User: The target is a DUF2505 domain-containing protein from Gammaproteobacteria, possibly just one domain of it, and the binder is a 63-residue minibinder.

Target: MPSTSHYRFQFERSSEQINQAYSDPRYFERMAQAIGGLNVQVLEGRLDAQRMRTVMRMHLDPITPLPGFARKIINGAITITHTVEWNAADRSGSMEVIAAHIPYRATSRMRLESVADTTTDVVSDWTLSIRLPLVGSALERIADEEVRLRLQAECDACDQLMTGA

Starting binder: MTIEEIIKYVRENVKDLNDRPMIQEVLDFFKSQGIKRVLLRSTKDEDGNPLIQVDYYDENKRR

The two are predicted to dock like this:
């Protein structure tokens, strides 16, 4: 059974500023590095009529220590393909993460909710599936916490990411 | 099912000895996460072949 989660992270930026950042493929390249992506490789990056799309390949080391059963399957950095699509007109988008050597797939729908002039919630709904015998649901629980930690890392890096550094 | 009931089921029905230690590690992990109840769930892999997962009831998370 796939794992589902709802996340809300508050950025001290206007929704206009976040929409502009999310409309730039280079934002997501910087974000990938800020959340711990290694050897980030942009495979596709385009903006067409207020629609942004990136496809990136990267390696991720797990943030939290893995239990023994997980280490038997995950023996180092995980290679993933990370896809983002953003629609600047309605300030919403999606993400997809697929792993190279594990039947892992995560998808999300994201949107901006303005809270105040300089405060915006990035709201996302995630579905995460690991189709492995016996361990899949346990691995999904581990991976869901990893998603939460990566989203927190993006939020924590807001000043750096928004200034284009 | 309780964790003890699942262990009995596994011992009686899982023939591959390599799977038995892994299942115990999964159950121990769920216990460390505060999971009180687990089940065996039939699903499919990426190729459509049947597979069995040790799944759980998450009392603190609505789905």
């Amino acid at each position: 059974m796939p794992s589902t989660s709802h996340y809300r992270f508050q950025f001290e930026r206007s929704s206009e500023q976040i929409n502009q950042a999310y409309s730039d493929p280079r934002y997501f390249e910087r974000m990938a590095q800020a959340i711990g992506g290694l050897n980030v490789q942009v495979l596709e990056g385009r903006l067409d009529a207020q629609r942004m799309r990136t496809v990136m390949r990267m390696h991720l080391d797990p943030i939290t220590p893995l239990p023994g059963f997980a280490r038997k399957i995950i023996n180092g950095a995980i290679t993933i393909t990370h896809t983002v699509e953003w629609n600047a007109a309605d300030r919403s988008g999606s993400m997809e993460v697929i792993a190279a050597h594990i039947p892992y797939r995560a998808t999300s729908r994201m949107r901006l909710e303005s809270v105040a002039d300089t405060t915006t919630d990035v709201v996302s709904d995630w579905t995460l599936s690991i189709r492995l015998p016996l361990v899949g649901s346990a691995l999904e629980r581990i991976a869901d916490e990893e998603v939460r930690l990566r989203l927190q890392a993006e939020c924590d890096a807001c000043d750096q990411l928004m200034t284009g550094a | 099912m309780t964790i003890e009931e699942i262990i009995k089921y596994v011992r009686e029905n899982v023939k591959d000895l390599n799977d038995r230690p892994m299942i115990q590690e999964v159950l121990d992990f769920f216990k460390s996460q505060g999971i009180k109840r687990v089940l065996l769930r039939s699903t499919k892999d990426e190729d459509g072949n049947p597979l069995i997962q040790v799944d759980y009831y998450d009392e603190n998370k609505r789905r």

Where is the site?

Advisor: It centres on the target's R131 to D144, a loop running into a helix, along with P67 to K72 and the N-terminus. All structures and outcomes here are computed predictions, with no binding measured.

User: Each design is compared with the incumbent, the best so far. Is Q53W a better binder than the starting one?

Advisor: No, it is predicted to be poorer. Q53, on the binder's second strand, hydrogen-bonds to the target's S137 and the backbone of I130 and L132. Tryptophan holds no steady contact and the pose shifts, suggesting that those bonds help position this binder.

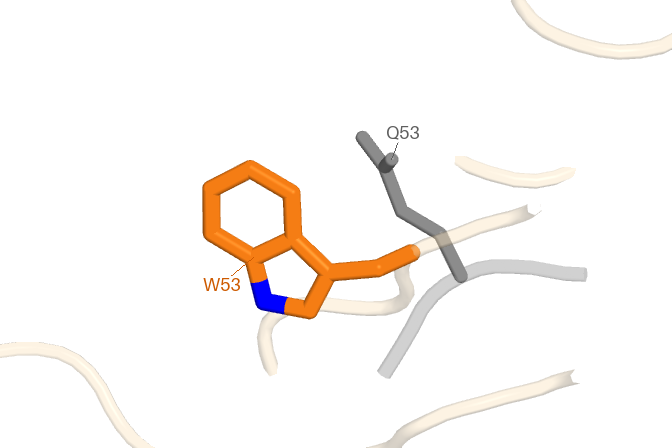
Q53W has no target residue near enough to draw; close-ups show old side chains in gray, new ones in orange and target residues in blue. Here and below, any dashes link polar atoms that lie close in one sampled model; the description keeps to bonds found in a majority of the models.

User: Tag D45Y+Y56Q+R63W as better, worse or a tie.

Advisor: Much worse, by prediction, with no reliable pose. Y56 rests against the target's S137, D45 grazes its R131, and R63 has no stable contact. Losing the ring at 56 may matter, but the changes cannot be separated.

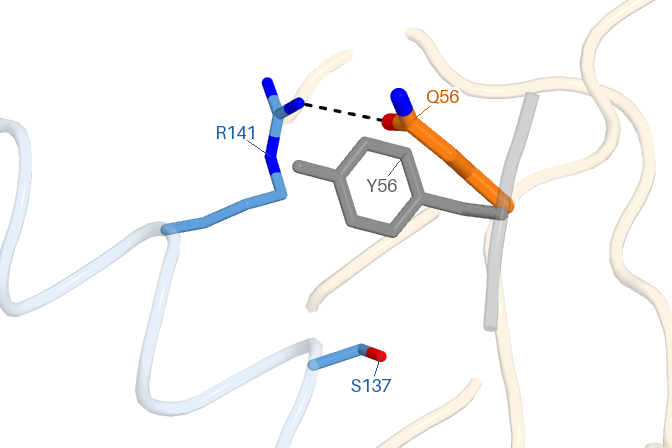
Y56Q is shown with the target's S137 and R141.

User: Does K44A bind less well than the incumbent?

Advisor: No, it is expected to bind about as well. Lysine and alanine on this first-strand position both only brush the target's R131, so the long charged side chain seems dispensable.

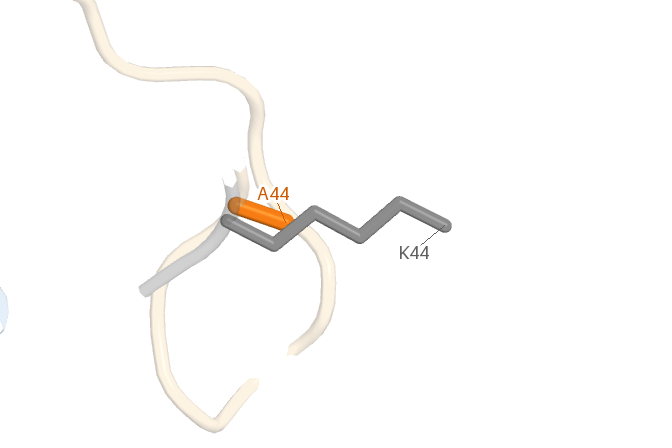
K44A appears with no target residue in drawing range.

User: Is E25Q+Q53M an improvement?

Advisor: No, predicted binding is poorer. E25, on the binder's second helix, forms a salt bridge with the target's K72 and a hydrogen bond to its F69 backbone. Glutamine lacks the charge, and methionine lacks Q53's hydrogen-bonding amide. Neither new residue keeps a steady contact, and the pose moves.

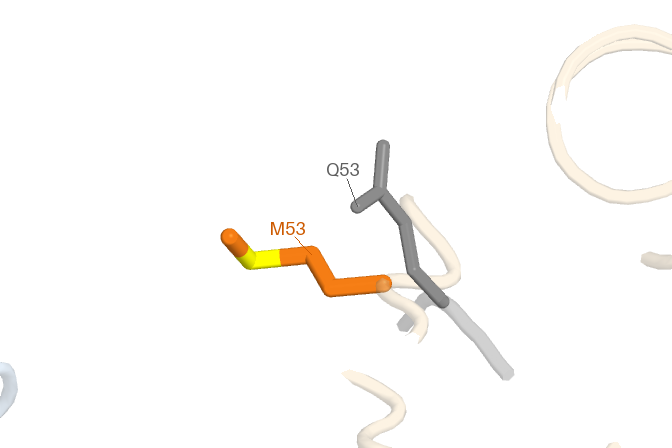
Q53M is drawn without target residues, none being close enough.

User: Better, worse or a tie for I35M+L51V?

Advisor: Worse, as modelled. Position 35 skims the target's R141 either way. L51 lies against the target's L132 and P133, but the shorter valine reaches only P133. Binder Q53 also loses its bond to target I130, and new packing by binder M22 and I52 apparently fails to compensate.

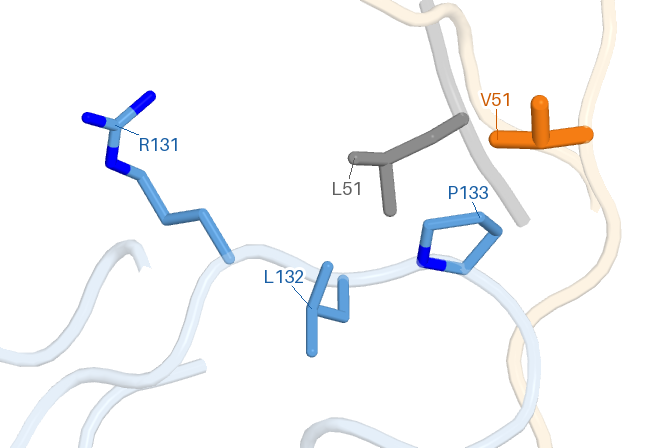
L51V is shown beside the target's R131, L132 and P133.

User: Does D19Q weaken binding?

Advisor: No, the prediction is about level. Both residues lean on the target's L134 from the second helix, so that contact appears not to need a negative charge.

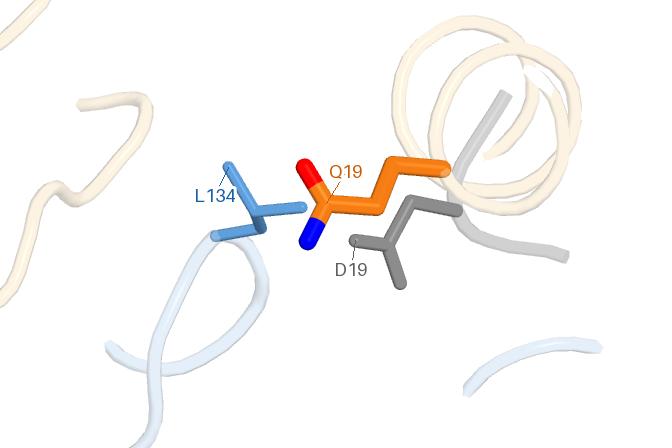
D19Q is shown with the target's L134.

User: Does Q53W+V54I beat the incumbent?

Advisor: No, it is predicted to be poorer, and its placement is uncertain. Q53's hydrogen-bonding side chain is removed, and V54, whose backbone pairs with the target's L134, is enlarged. Q53W already loses alone, so this says little about isoleucine.

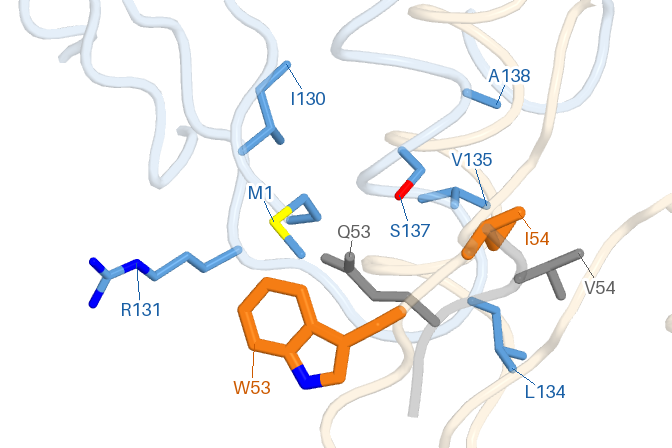
Q53W+V54I is overlaid on the earlier pose, near target residues including I130, R131, L134 and S137.

User: How would you tag V26F+D45Q+L51W?

Advisor: Far worse in the prediction, with no trustworthy pose. V26 nestles against the target's F69 and V135, and L51 against its L132 and P133, while D45 is peripheral. Large rings may crowd these hydrophobic contacts, though no change is isolated.

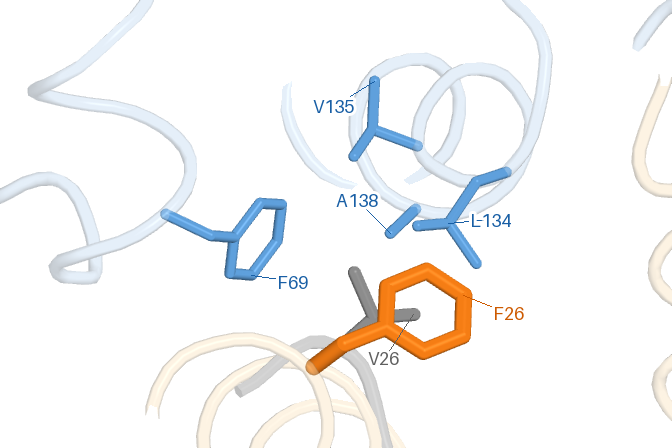
V26F is shown among the target's F69, L134, V135 and A138.

User: Does R41E+Q53H bind less well?

Advisor: Yes, much less well by prediction, and no dependable pose emerges. R41, on the first strand, touches the target's M1, and glutamate reverses its charge. Histidine can hydrogen-bond but may not match Q53's geometry. Either could be responsible.

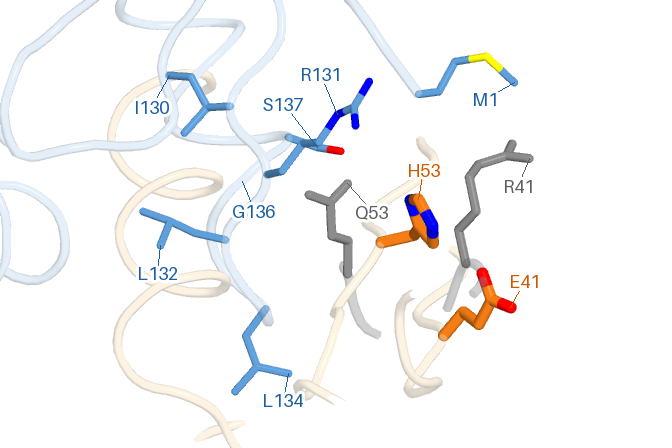
R41E+Q53H is overlaid on the earlier pose, near target residues including M1, I130, L132 and S137.

User: Is R41M+I52V+Y56S a better binder?

Advisor: No, it is modelled as far poorer, without a convincing placement. The changes affect contacts with the target's M1, L134 and S137, respectively. Valine could still make I52's backbone bond to L134, so lost side-chain bulk or charge is a plausible cause.

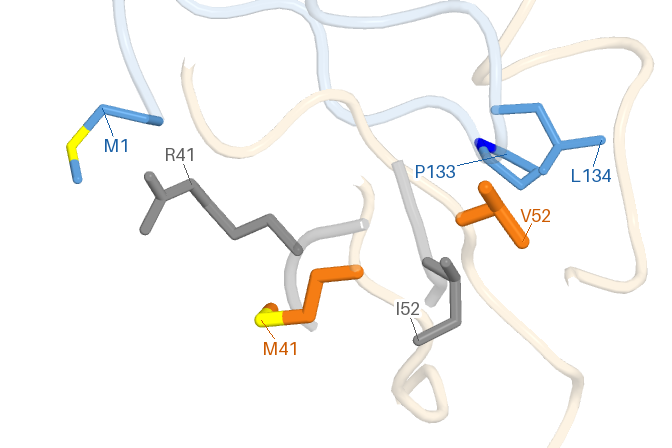
R41M and I52V are overlaid on the earlier pose with the target's M1, P133 and L134.

User: Which tag fits I23V+Q33Y+R63L?

Advisor: Worse, as computed. Valine keeps I23's contact with the target's L134, and position 63 stays disengaged. Q33, on the second helix, hydrogen-bonds to the target's R141, whereas tyrosine finds no steady partner. That is the clearest loss, although it is not isolated.

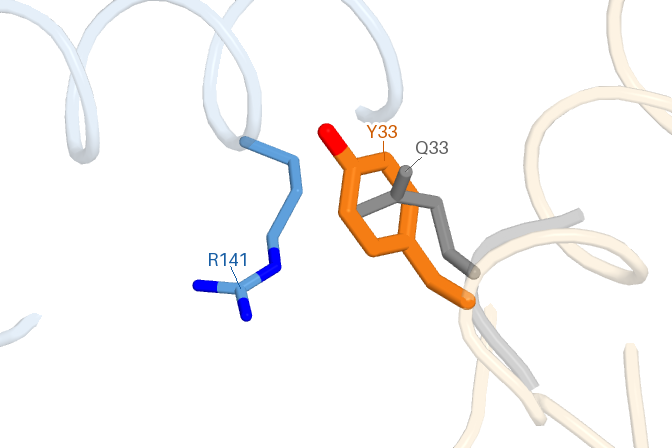
Q33Y is shown with the target's R141.

User: Is F30A+E46D a weaker binder?

Advisor: Yes, it is predicted to be much weaker, with no settled pose. F30 covers the target's S137 and A138, and loop residue E46 touches its P103. Both shrink, but removing a whole ring from the helix face seems the likelier cause.

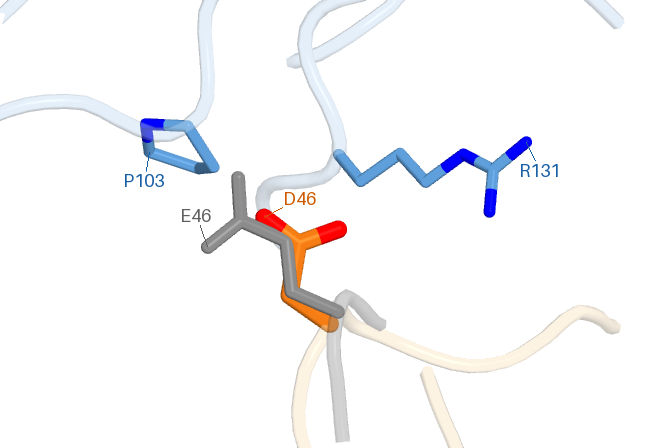
E46D is shown with the target's P103 and R131.

User: Is F29W+S32K+Q53W better than the incumbent?

Advisor: Yes, it is predicted to bind better and becomes the incumbent. W29 meets the same target residues as F29 (P67, F69, A138, R141 and I142), perhaps filling that largely hydrophobic patch more fully. Position 32 has no steady contact either way. W53 trades glutamine's hydrogen bonds for packing along the target's R131, L132 and P133. Binder I52 gains packing with target L134, while binder Q33 and E46 lose their contacts. Since Q53W loses alone, its fit evidently depends on one or both accompanying changes.

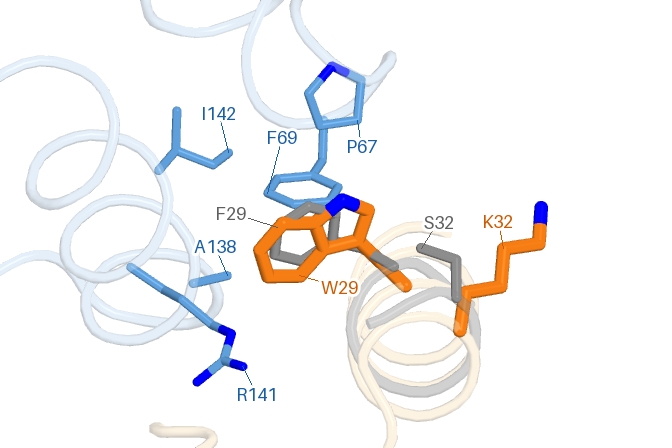
F29W and S32K are shown with the target's P67, F69, A138, R141 and I142.

User: Tag D47N against this new incumbent.

Advisor: A predicted tie. Neither residue at this loop position engages the target steadily, which probably explains why removing the charge matters little.

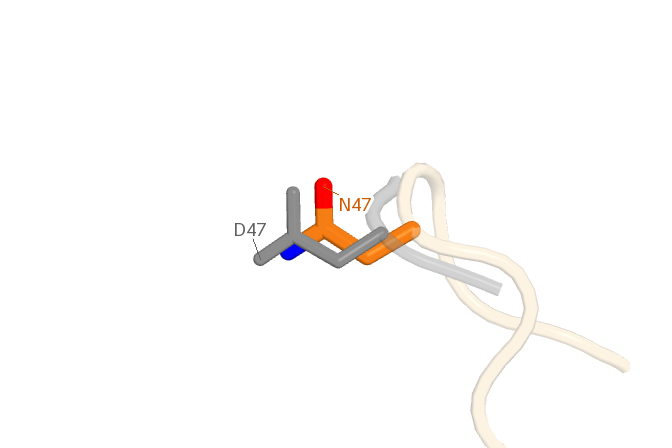
D47N has no target residue close enough to show.

User: Does L51F+V54Y bind less well?

Advisor: Yes, far less well in the model, which cannot place it reliably. L51 now touches the target's P133, and V54 only grazes its L134 and S137. Aromatic rings may be too bulky at one or both of these strand positions.

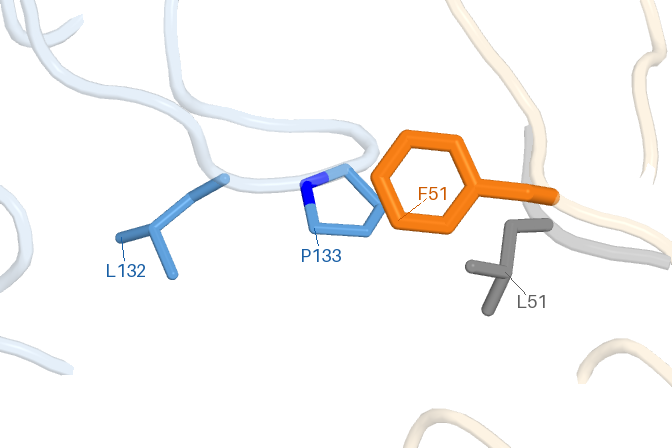
L51F is overlaid on the earlier pose with the target's L132 and P133.

User: Is V54I alone an improvement?

Advisor: Yes, predicted binding improves, and it becomes the incumbent. In place of valine's glancing contacts, I54 makes a backbone hydrogen bond to the target's S137. The extra carbon cannot form that bond, so it presumably adjusts how the strand sits. Binder D55 loses its own bond to S137, and binder I35 gains contact with target R141.

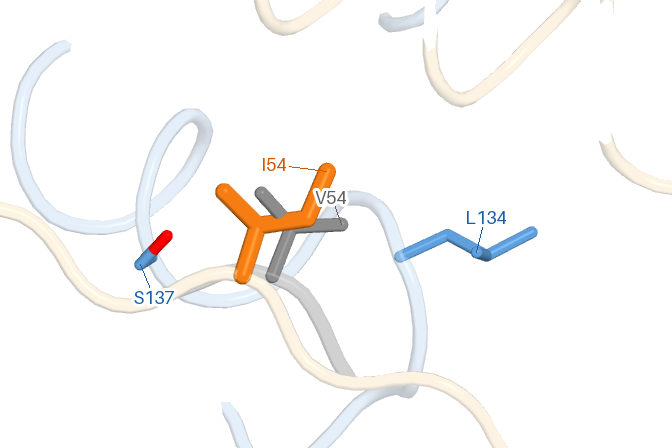
V54I is shown with the target's L134 and S137.

User: Better, worse or a tie for I54V+D58R?

Advisor: Worse, by prediction. Valine touches the target's L134 but gives up the backbone bond to S137. Loop residue D58 forms a salt bridge with the target's R141, whereas arginine turns to its E140, M1 and S3. Undoing the gain at 54 could explain the result, so the charge reversal's effect is unclear.

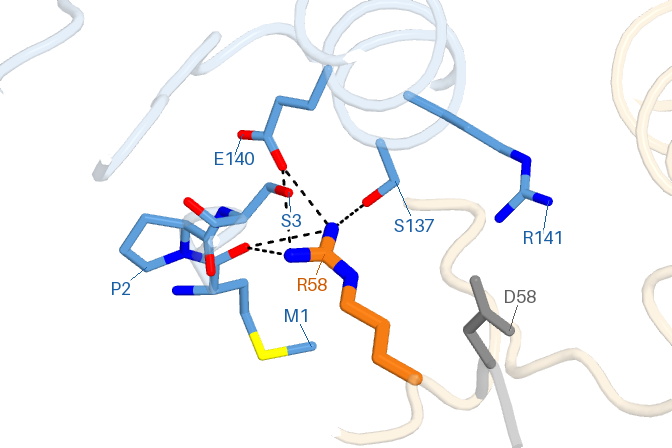
D58R is shown with the target's M1, P2, S3, S137, E140 and R141.

User: Does D58E+R62N reduce binding?

Advisor: No, it is expected to bind about equally. Glutamate preserves the salt bridge with the target's R141, and asparagine loses only R62's faint contact with its S3 and T4. Binder I35 and Y56 slip off R141 at no evident cost.

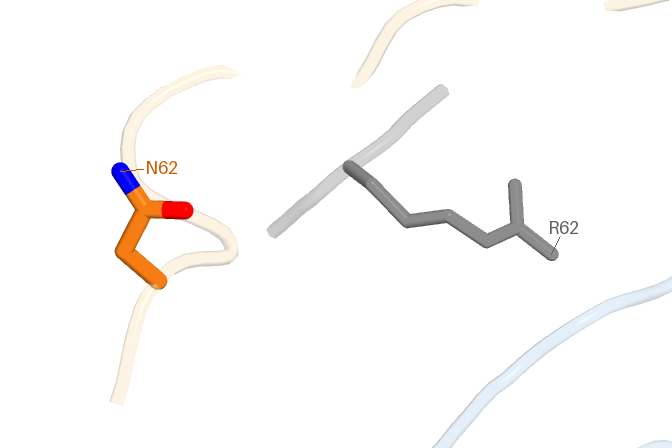
R62N is shown with no target residue near enough to include.

User: Is I6A+R20Y a better binder than the incumbent?

Advisor: Yes, it is predicted to be better and is carried forward. Positions 6 and 20, on the first and second helices, have no steady target contact before or after. Binder Q33 regains its hydrogen bond to the target's R141, perhaps through a shift in the helices, but direct contacts do not explain the gain.

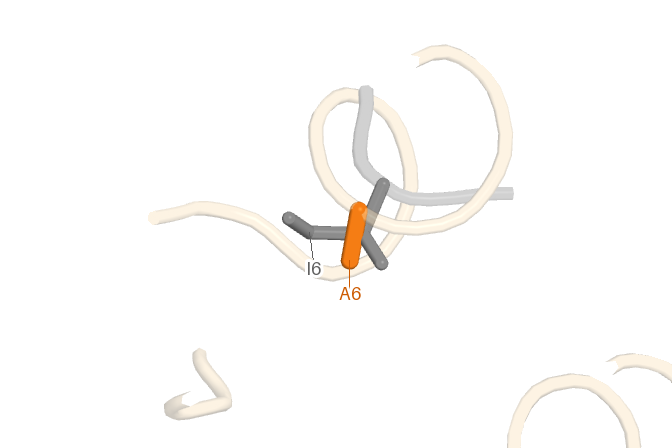
I6A has no target residue within drawing distance.

User: Which design is best overall?

Advisor: The one carrying I6A+R20Y+F29W+S32K+Q53W+V54I. It is predicted to bind far better than the start, with a confidently modelled interface.

Final binder: MTIEEAIKYVRENVKDLNDYPMIQEVLDWFKKQGIKRVLLRSTKDEDGNPLIWIDYYDENKRR

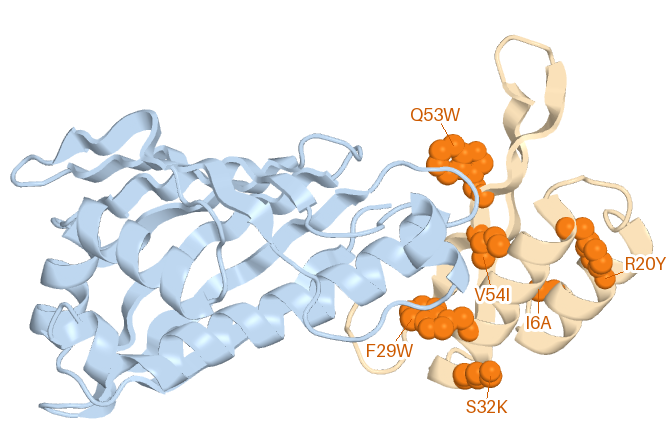
The final complex shows the target in pale blue, the binder in pale orange and the side chains that differ from the start as orange spheres.

User: What does this target want from a binder?

Advisor: The predictions favor a helix and a strand that together cover its hydrophobic surface. On the binder's helix, M22, I23 and V26 supply aliphatic side chains for the target's L134, V135 and F69. A large aromatic at 29 covers the patch around target F69 and I142, and F30 covers target S137 and A138.

On the strand, the predictions favor leucine at 51 against target P133, isoleucines at 52 and 54 with backbone bonds to target L134 and S137, and tyrosine at 56. Tryptophan at 53 succeeds only alongside W29 and K32; without them, designs keeping glutamine fare better.

Polar residues line the rim. Binder E25 bonds to the target's G68 and F69 backbone, Q33 and an acid at 58 engage target R141, and K61 pairs with target D144. Binder positions 19, 44 and 47 tolerate the changes tried.

The predictions disfavor designs that put rings at 26, 51 or 54, shrink 30, 51 or 56, or replace R41, though all of that evidence comes from combined changes.